# Fitting a minibinder to a WXG100 protein

The surface this binder covers is long and mostly helical: a stretch of nonpolar side chains bordered by charged and polar ones, with loops contributing too. It belongs to a WXG100 family type VII secretion target from Paenibacillus. The 90-residue minibinder meets it mainly with its first and third helices.

Target sequence: MPIRPDVGKLQSIASKLRSNSNKLENERSSINSNVQSMIWKGRVYQHFMDDFRDTTQRMRTTANDMEQFARRLEALANQFKQEDLEEERRERERQERERQERERQRAAAAAATAAAKKK

Starting binder: MSDKKKKKVNELLDKLEKELDAAGDPKTLDDAPKEFVDDMYEAEGDSDDDKYPPKSFRKVVRRVRRLLKKYSFLEAIMEFLEFILEILSS

Modelled complex:
């Protein structure tokens, strides 16, 4: 029997990815508000603002990628869950066919016995 | 055959979960890095106005440093995630 990734583990990782994405975006937004409220000018401020814009854009991209990867992990977890449910249904159908085959064999044996007695 | 591959995938997922837990726990940053603050003062050296950045500037630098550290770690995690997703999707 093949070993599959644990659906719960995939869901847990997806949840943690979203939590980290939210924390990253919240911190980016808070820092951006602090920077916008500063009364500070000059070349040091301009240099800081240039680096800050680059940094926050990279963080924004990372947060978006984390959210998208979380959605992909959830889709895979759901796919594996559906495959497990389908396998369970196929097993029940196989067991039912085996039961019906046993009953058909028993009926055939009874019919053969009845036919032999008429002779 | 697939037992070795599937065991490897589960080990990678466990490692990823641990790394995400570590990334989710913000650590107290050191005081603003002296080098970064010194660079900002050096760039200001051509100006006579404010010799000292506002008090809130040090707070912002500490938060930016924390984000840069977290960003660098999360970027590595995202590359690792892309690899895991390719394995799971194949």
């Amino acid at each position: 029997m093949p070993i599959r990734p644990d659906v719960g583990k995939l869901q847990s990782i997806a949840s943690k990815l979203r939590s980290n994405s939210n924390k990253l975006e919240n911190e980016r937004s808070s820092i951006n508000s602090n920077v916008q409220s500063m009364i500070w000018k000059g070349r040091v401020y301009q240099h800081f603002m240039d680096d800050f814009r680059d940094t926050t854009q990279r963080m924004r991209t990372t947060a978006n990628d984390m959210e998208q990867f979380a959605r992909r992990l959830e889709a895979l977890a759901n796919q594996f869950k559906q495959e497990d449910l389908e396998e369970e249904r196929r097993e029940r159908e196989r067991q039912e066919r085996e039961r019906q085959e046993r009953e058909r064999q028993r009926a055939a044996a009874a019919a053969a016995t009845a036919a032999a007695k008429k002779k | 055959m697939s037992d070795k591959k599937k065991k490897k995938v589960n080990e990678l997922l466990d490692k990823l979960e641990k790394e995400l837990d570590a990334a989710g726990d913000p650590k107290t940053l050191d005081d603003a890095p002296k080098e970064f603050v010194d660079d900002m003062y050096e760039a200001e050296g051509d100006s006579d106005d404010d010799k000292y950045p506002p008090k809130s500037f040090r707070k912002v630098v500490r938060r930016v440093r924390r984000l840069l550290k977290k960003y660098s770690f999360l970027e590595a995690i995202m590359e690792f995630l892309e690899f895991i997703l390719e394995i799971l999707s194949s």

All structures and binding outcomes here are computer predictions, with nothing measured. Each round makes one or two replacements in the template, the best design so far, and is judged against it.

## 1. L74Y

Does L74Y send predicted binding up, down or nowhere? Up. In helix 3, the binder's Leu74 packs against target Met66. Tyrosine keeps that contact and also packs against and hydrogen-bonds to target Asn20. A large ring with a polar tip seems to suit this mixed site. The variant becomes the template.

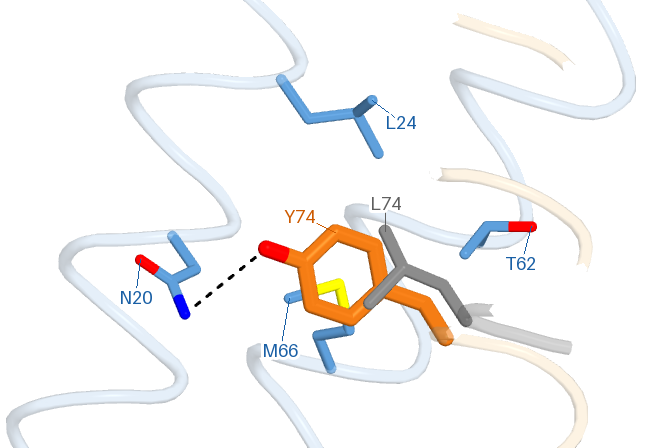
L74Y near target Asn20, Leu24, Thr62 and Met66, with the old side chain gray, the new one orange and target residues blue. Each close-up shows one of several predicted models, with close polar atoms joined by dashes; the discussion ignores those that don't recur across predictions.

## 2. L13Q and E17D

Are L13Q and E17D together likely to strengthen binding? No, they probably weaken it greatly. In the template's helix 1, Leu13 rests against target Pro5, Lys9, Leu10 and Ile13, while Glu17 forms salt bridges with target Lys9 and Lys16. The variant has no reliable pose. Polar glutamine may sit poorly in a largely nonpolar site, but this round cannot separate the replacements.

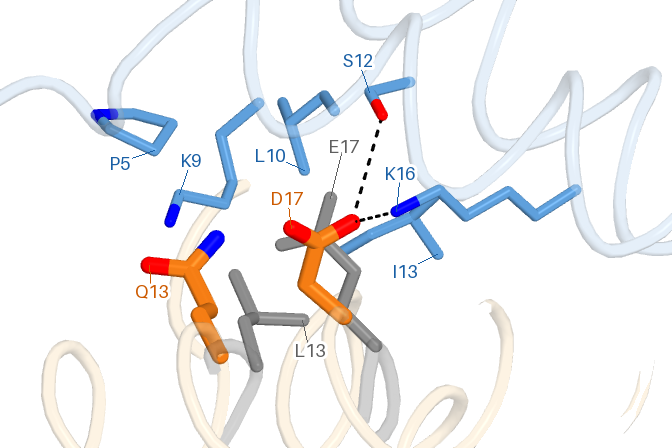
L13Q and E17D with target Pro5, Lys9, Leu10, Ser12, Ile13 and Lys16.

## 3. G24F

What is G24F likely to do to binding? Likely nothing. The binder's Gly24, in a loop, only grazes target Asn20 and Lys23. Phenylalanine packs against both and against target Leu24, yet this added contact brings no clear predicted gain. Glycine stays.

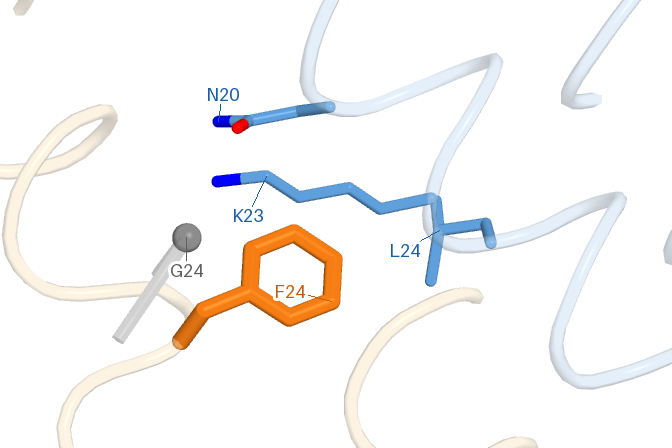
G24F beside target Asn20, Lys23 and Leu24.

## 4. L67V and K70Y

If the template acquires L67V and K70Y, which way would binding move? Downward, most likely. In helix 3, Leu67 touches target Glu27, Arg28, Ile31 and Met59; the shorter valine reaches only Met59. The binder's Lys70 brushes target Leu24, and tyrosine there finds no lasting partner. Lost packing is a plausible cause, though either replacement could contribute.

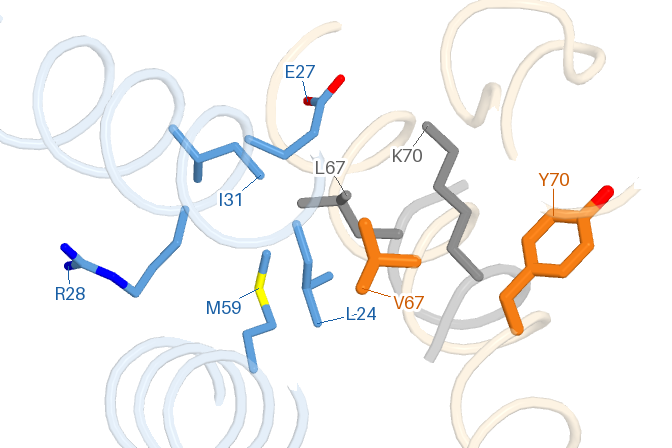
L67V and K70Y with target Leu24, Glu27, Arg28, Ile31 and Met59.

## 5. E17R and E75F

With E17R and E75F, is predicted binding up, down or flat? Down. Arginine at binder position 17 packs against target Ile13 and Lys16 but loses glutamate's salt bridges to Lys9 and Lys16 and its hydrogen bond to Ser12. In helix 3, Glu75 skims target Arg58 and Thr62, while phenylalanine holds no stable contact. A positive charge between two lysines is the natural suspect, although it is not tested alone.

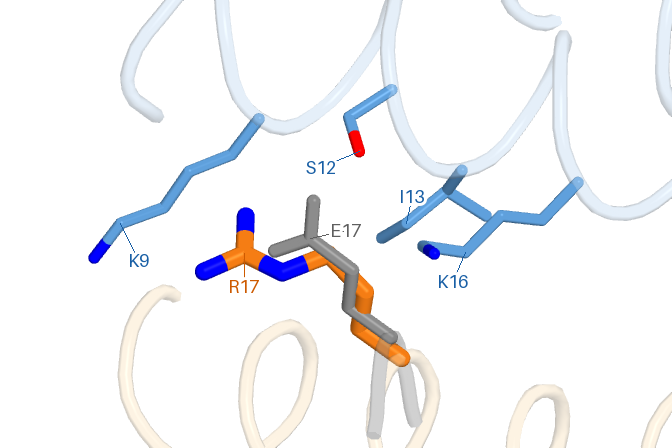
E17R among target Lys9, Ser12, Ile13 and Lys16.

## 6. L67Y

Is L67Y likely to strengthen binding? No, it probably weakens it. Where the binder's leucine fits among target Glu27, Arg28, Ile31 and Met59, tyrosine leaves the complex without a dependable pose. Its rigid ring may be the wrong shape for this space.

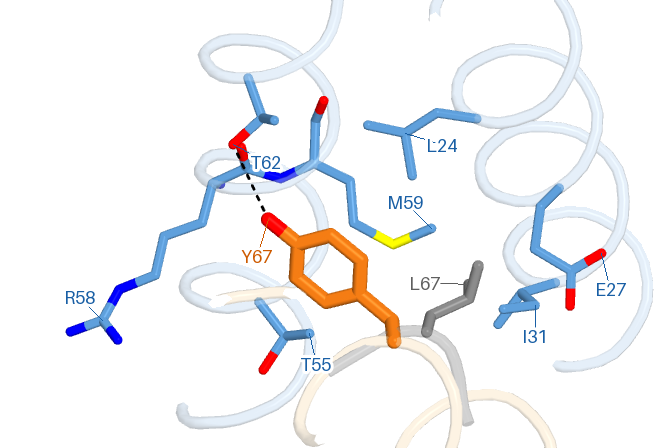
L67Y with nearby target residues including Glu27, Ile31 and Met59.

## 7. D14N

What effect is expected from D14N? Probably none. The salt bridge from Asp14, in helix 1, to target Lys9 becomes a hydrogen bond from asparagine. A neutral polar partner appears sufficient here. The template keeps aspartate.

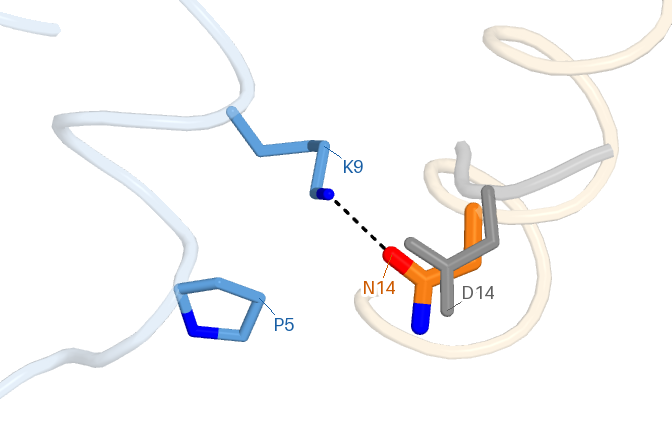
D14N near target Pro5 and Lys9.

## 8. S2Q

Suppose the template takes on S2Q: where would binding go? Probably nowhere. Ser2, at the start of helix 1, has only a glancing contact with target Met1, and glutamine makes no persistent contact. The position seems too peripheral to matter, and serine stays.

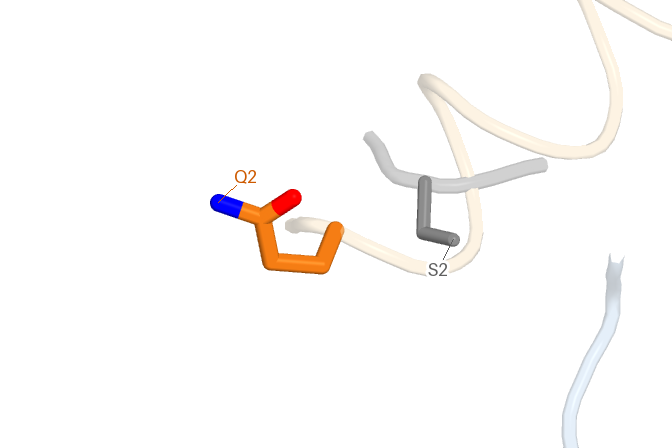
S2Q, with the old binder laid onto the new pose and no target residue close enough to draw.

## 9. R63K

Up, down or flat: how does R63K affect predicted binding? Flat. Arg63, in helix 3, hydrogen-bonds to target Ser30 and lies against Ile31. Lysine retains only the packing, which suggests that the hydrogen bond adds little. The template is unchanged.

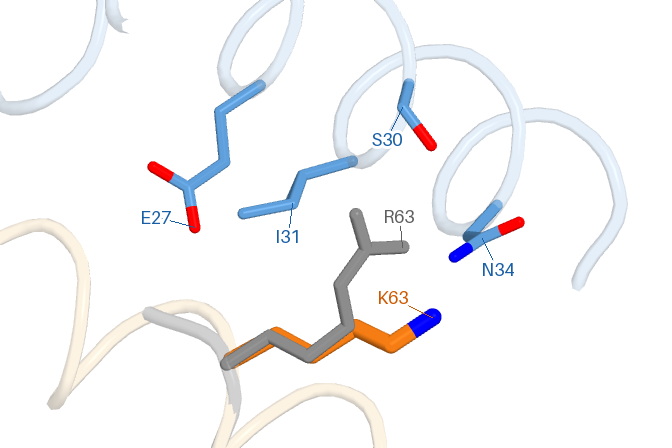
R63K beside target Glu27, Ser30, Ile31 and Asn34.

## 10. Y74N

Is Y74N likely to tighten binding? No, it probably loosens it. The binder's Tyr74 spans target Asn20 and Met66, and with asparagine no trustworthy pose emerges. Asparagine can form hydrogen bonds, but presumably lacks the reach and packing surface to serve both residues.

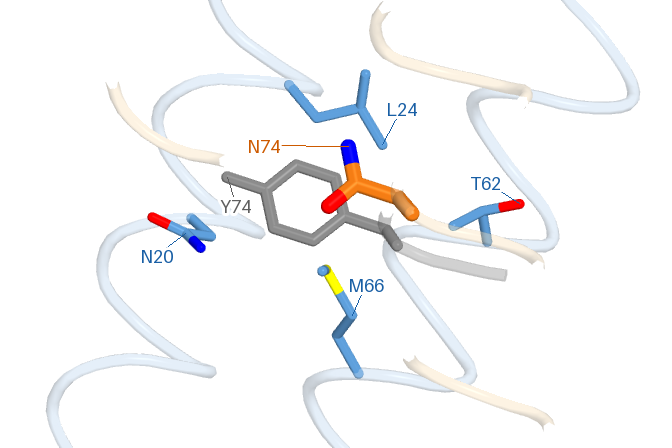
Y74N with target Asn20, Leu24, Thr62 and Met66.

## 11. K5L and I87Y

What are K5L and I87Y likely to do to binding? Likely diminish it. Lys5, in helix 1, packs against target Ile3, which Ile87, in helix 3, only just reaches. The variant's pose is uncertain, and these sparse contacts neither explain the drop nor show which replacement causes it.

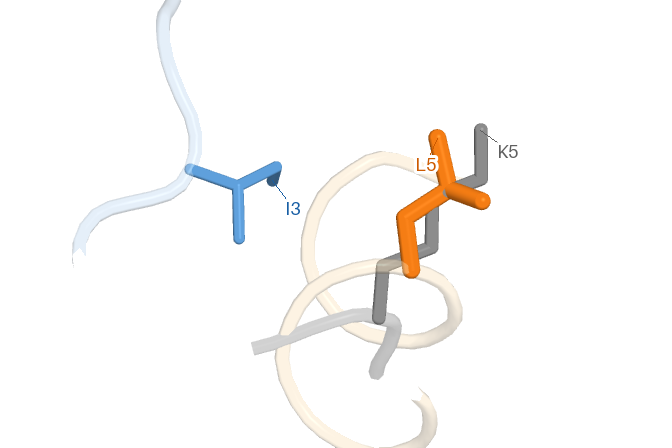
K5L next to target Ile3.

## 12. L67M

Were the template to gain L67M, which way would binding move? Downward, most likely. Methionine keeps leucine's contacts with target Glu27, Ile31 and Met59 and trades Arg28 for Leu24. Meanwhile, the binder's Tyr74 loses its hydrogen bond to target Asn20. Taken with the valine and tyrosine variants, this suggests a site particular about shape, where being nonpolar is not enough.

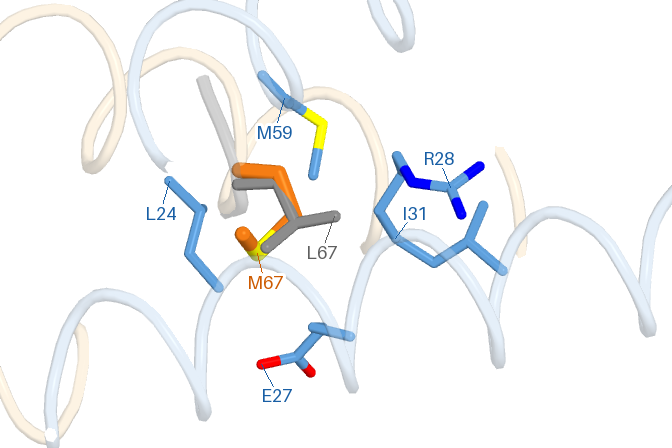
L67M among target Leu24, Glu27, Arg28, Ile31 and Met59.

## 13. L20N and V61M

Do L20N and V61M move predicted binding up, down or not at all? It stays about flat. In helix 1, Leu20 packs against target Lys16 and Leu17, with a backbone hydrogen bond to Asn20; asparagine has only a hydrogen bond to that residue. In helix 3, methionine reaches target Phe48, where Val61 has no regular partner. The effects may cancel, or both may be small. Neither replacement is kept.

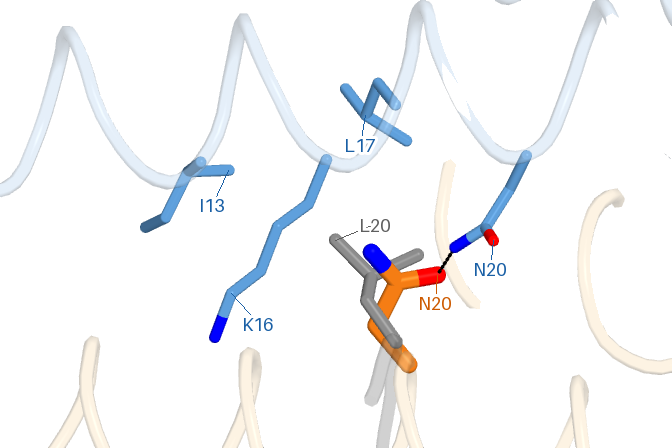
L20N near target Ile13, Lys16, Leu17 and Asn20.

## 14. Y74T

Is Y74T likely to improve binding? No, it probably weakens it. Swapping the binder's tyrosine, which joins target Asn20 and Met66, for threonine yields no convincing pose. Threonine offers a hydroxyl too, but on a much shorter side chain. As with asparagine, polarity without reach seems insufficient.

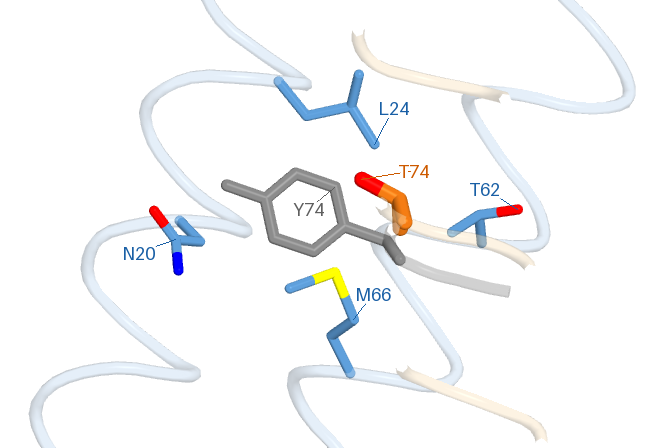
Y74T with target Asn20, Leu24, Thr62 and Met66.

## 15. K6N and E17D

What are K6N and E17D likely to do to binding? Likely enhance it, by a large margin. In helix 1, Lys6 hardly meets target Ile3 and Arg4, whereas asparagine hydrogen-bonds to the backbone of Ile3 and packs against Ile3, Arg4 and Pro5. Aspartate at binder position 17 preserves both lysine salt bridges and the bond to target Ser12, and now packs against Lys9 and Ile13 instead of Lys16.

Shorter side chains may let the helix settle closer, though neither replacement can take the credit alone. Since E17D also appears in round 2, L13Q looks the likelier cause of that loss. Both replacements enter the template.

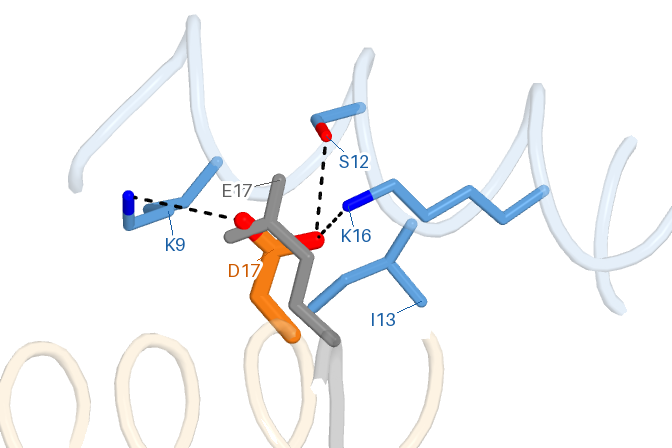
E17D among target Lys9, Ser12, Ile13 and Lys16.

## 16. S47D

If the template acquires S47D, where would binding go? Probably nowhere. Neither serine nor aspartate at this binder loop position stays in touch with the target, so the new charge has no evident partner. Serine remains.

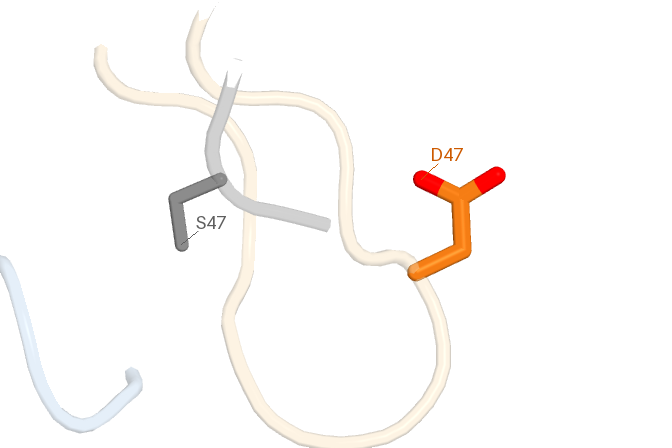
S47D, with the old binder laid onto the new pose and no target residue near enough to show.

## What the predictions favor

The best design carries K6N, E17D and L74Y. It is predicted to bind far better than the starting binder, with a confidently modelled interface.

Final binder: MSDKKNKKVNELLDKLDKELDAAGDPKTLDDAPKEFVDDMYEAEGDSDDDKYPPKSFRKVVRRVRRLLKKYSFYEAIMEFLEFILEILSS

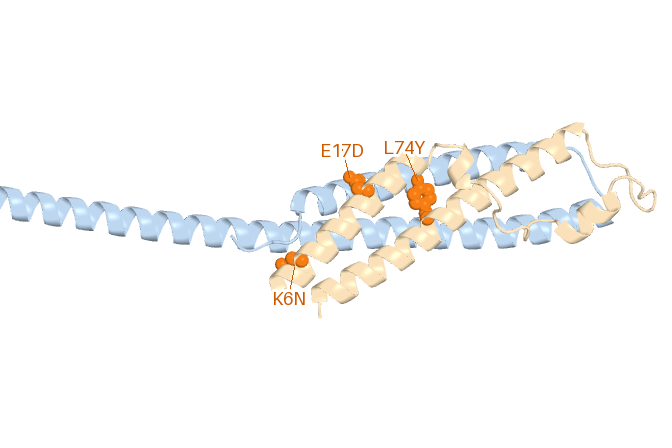
The whole final complex, with the target pale blue, the binder pale orange and side chains that differ from the start shown as orange spheres.

Along helix 1, the predictions favor Asn6 against the target's N-terminal loop, paired with Asp17 between target Lys9 and Lys16. Nonpolar Leu13 appears to suit target Leu10 and Ile13. Glutamine at binder position 13 and arginine at 17 look best avoided, though each is seen only in a pair, as are the disfavored K5L and I87Y.

Along helix 3, they favor Leu67 against target Ile31 and Met59, and Tyr74 spanning target Asn20 and Met66. Avoid tyrosine, methionine and probably valine at 67, and short polar side chains at 74. The binder's Met78, Leu81 and Leu85 extend the nonpolar contact around target Phe69, and its Phe57 meets target Trp40 and Phe48, though these positions are untested.

The replacements tried at binder positions 2, 14, 24, 47 and 63 change little. Overall, the predictions favor side chains matched in length and shape to their sites, with negative charge facing the target's lysine pair, over simply adding bulk.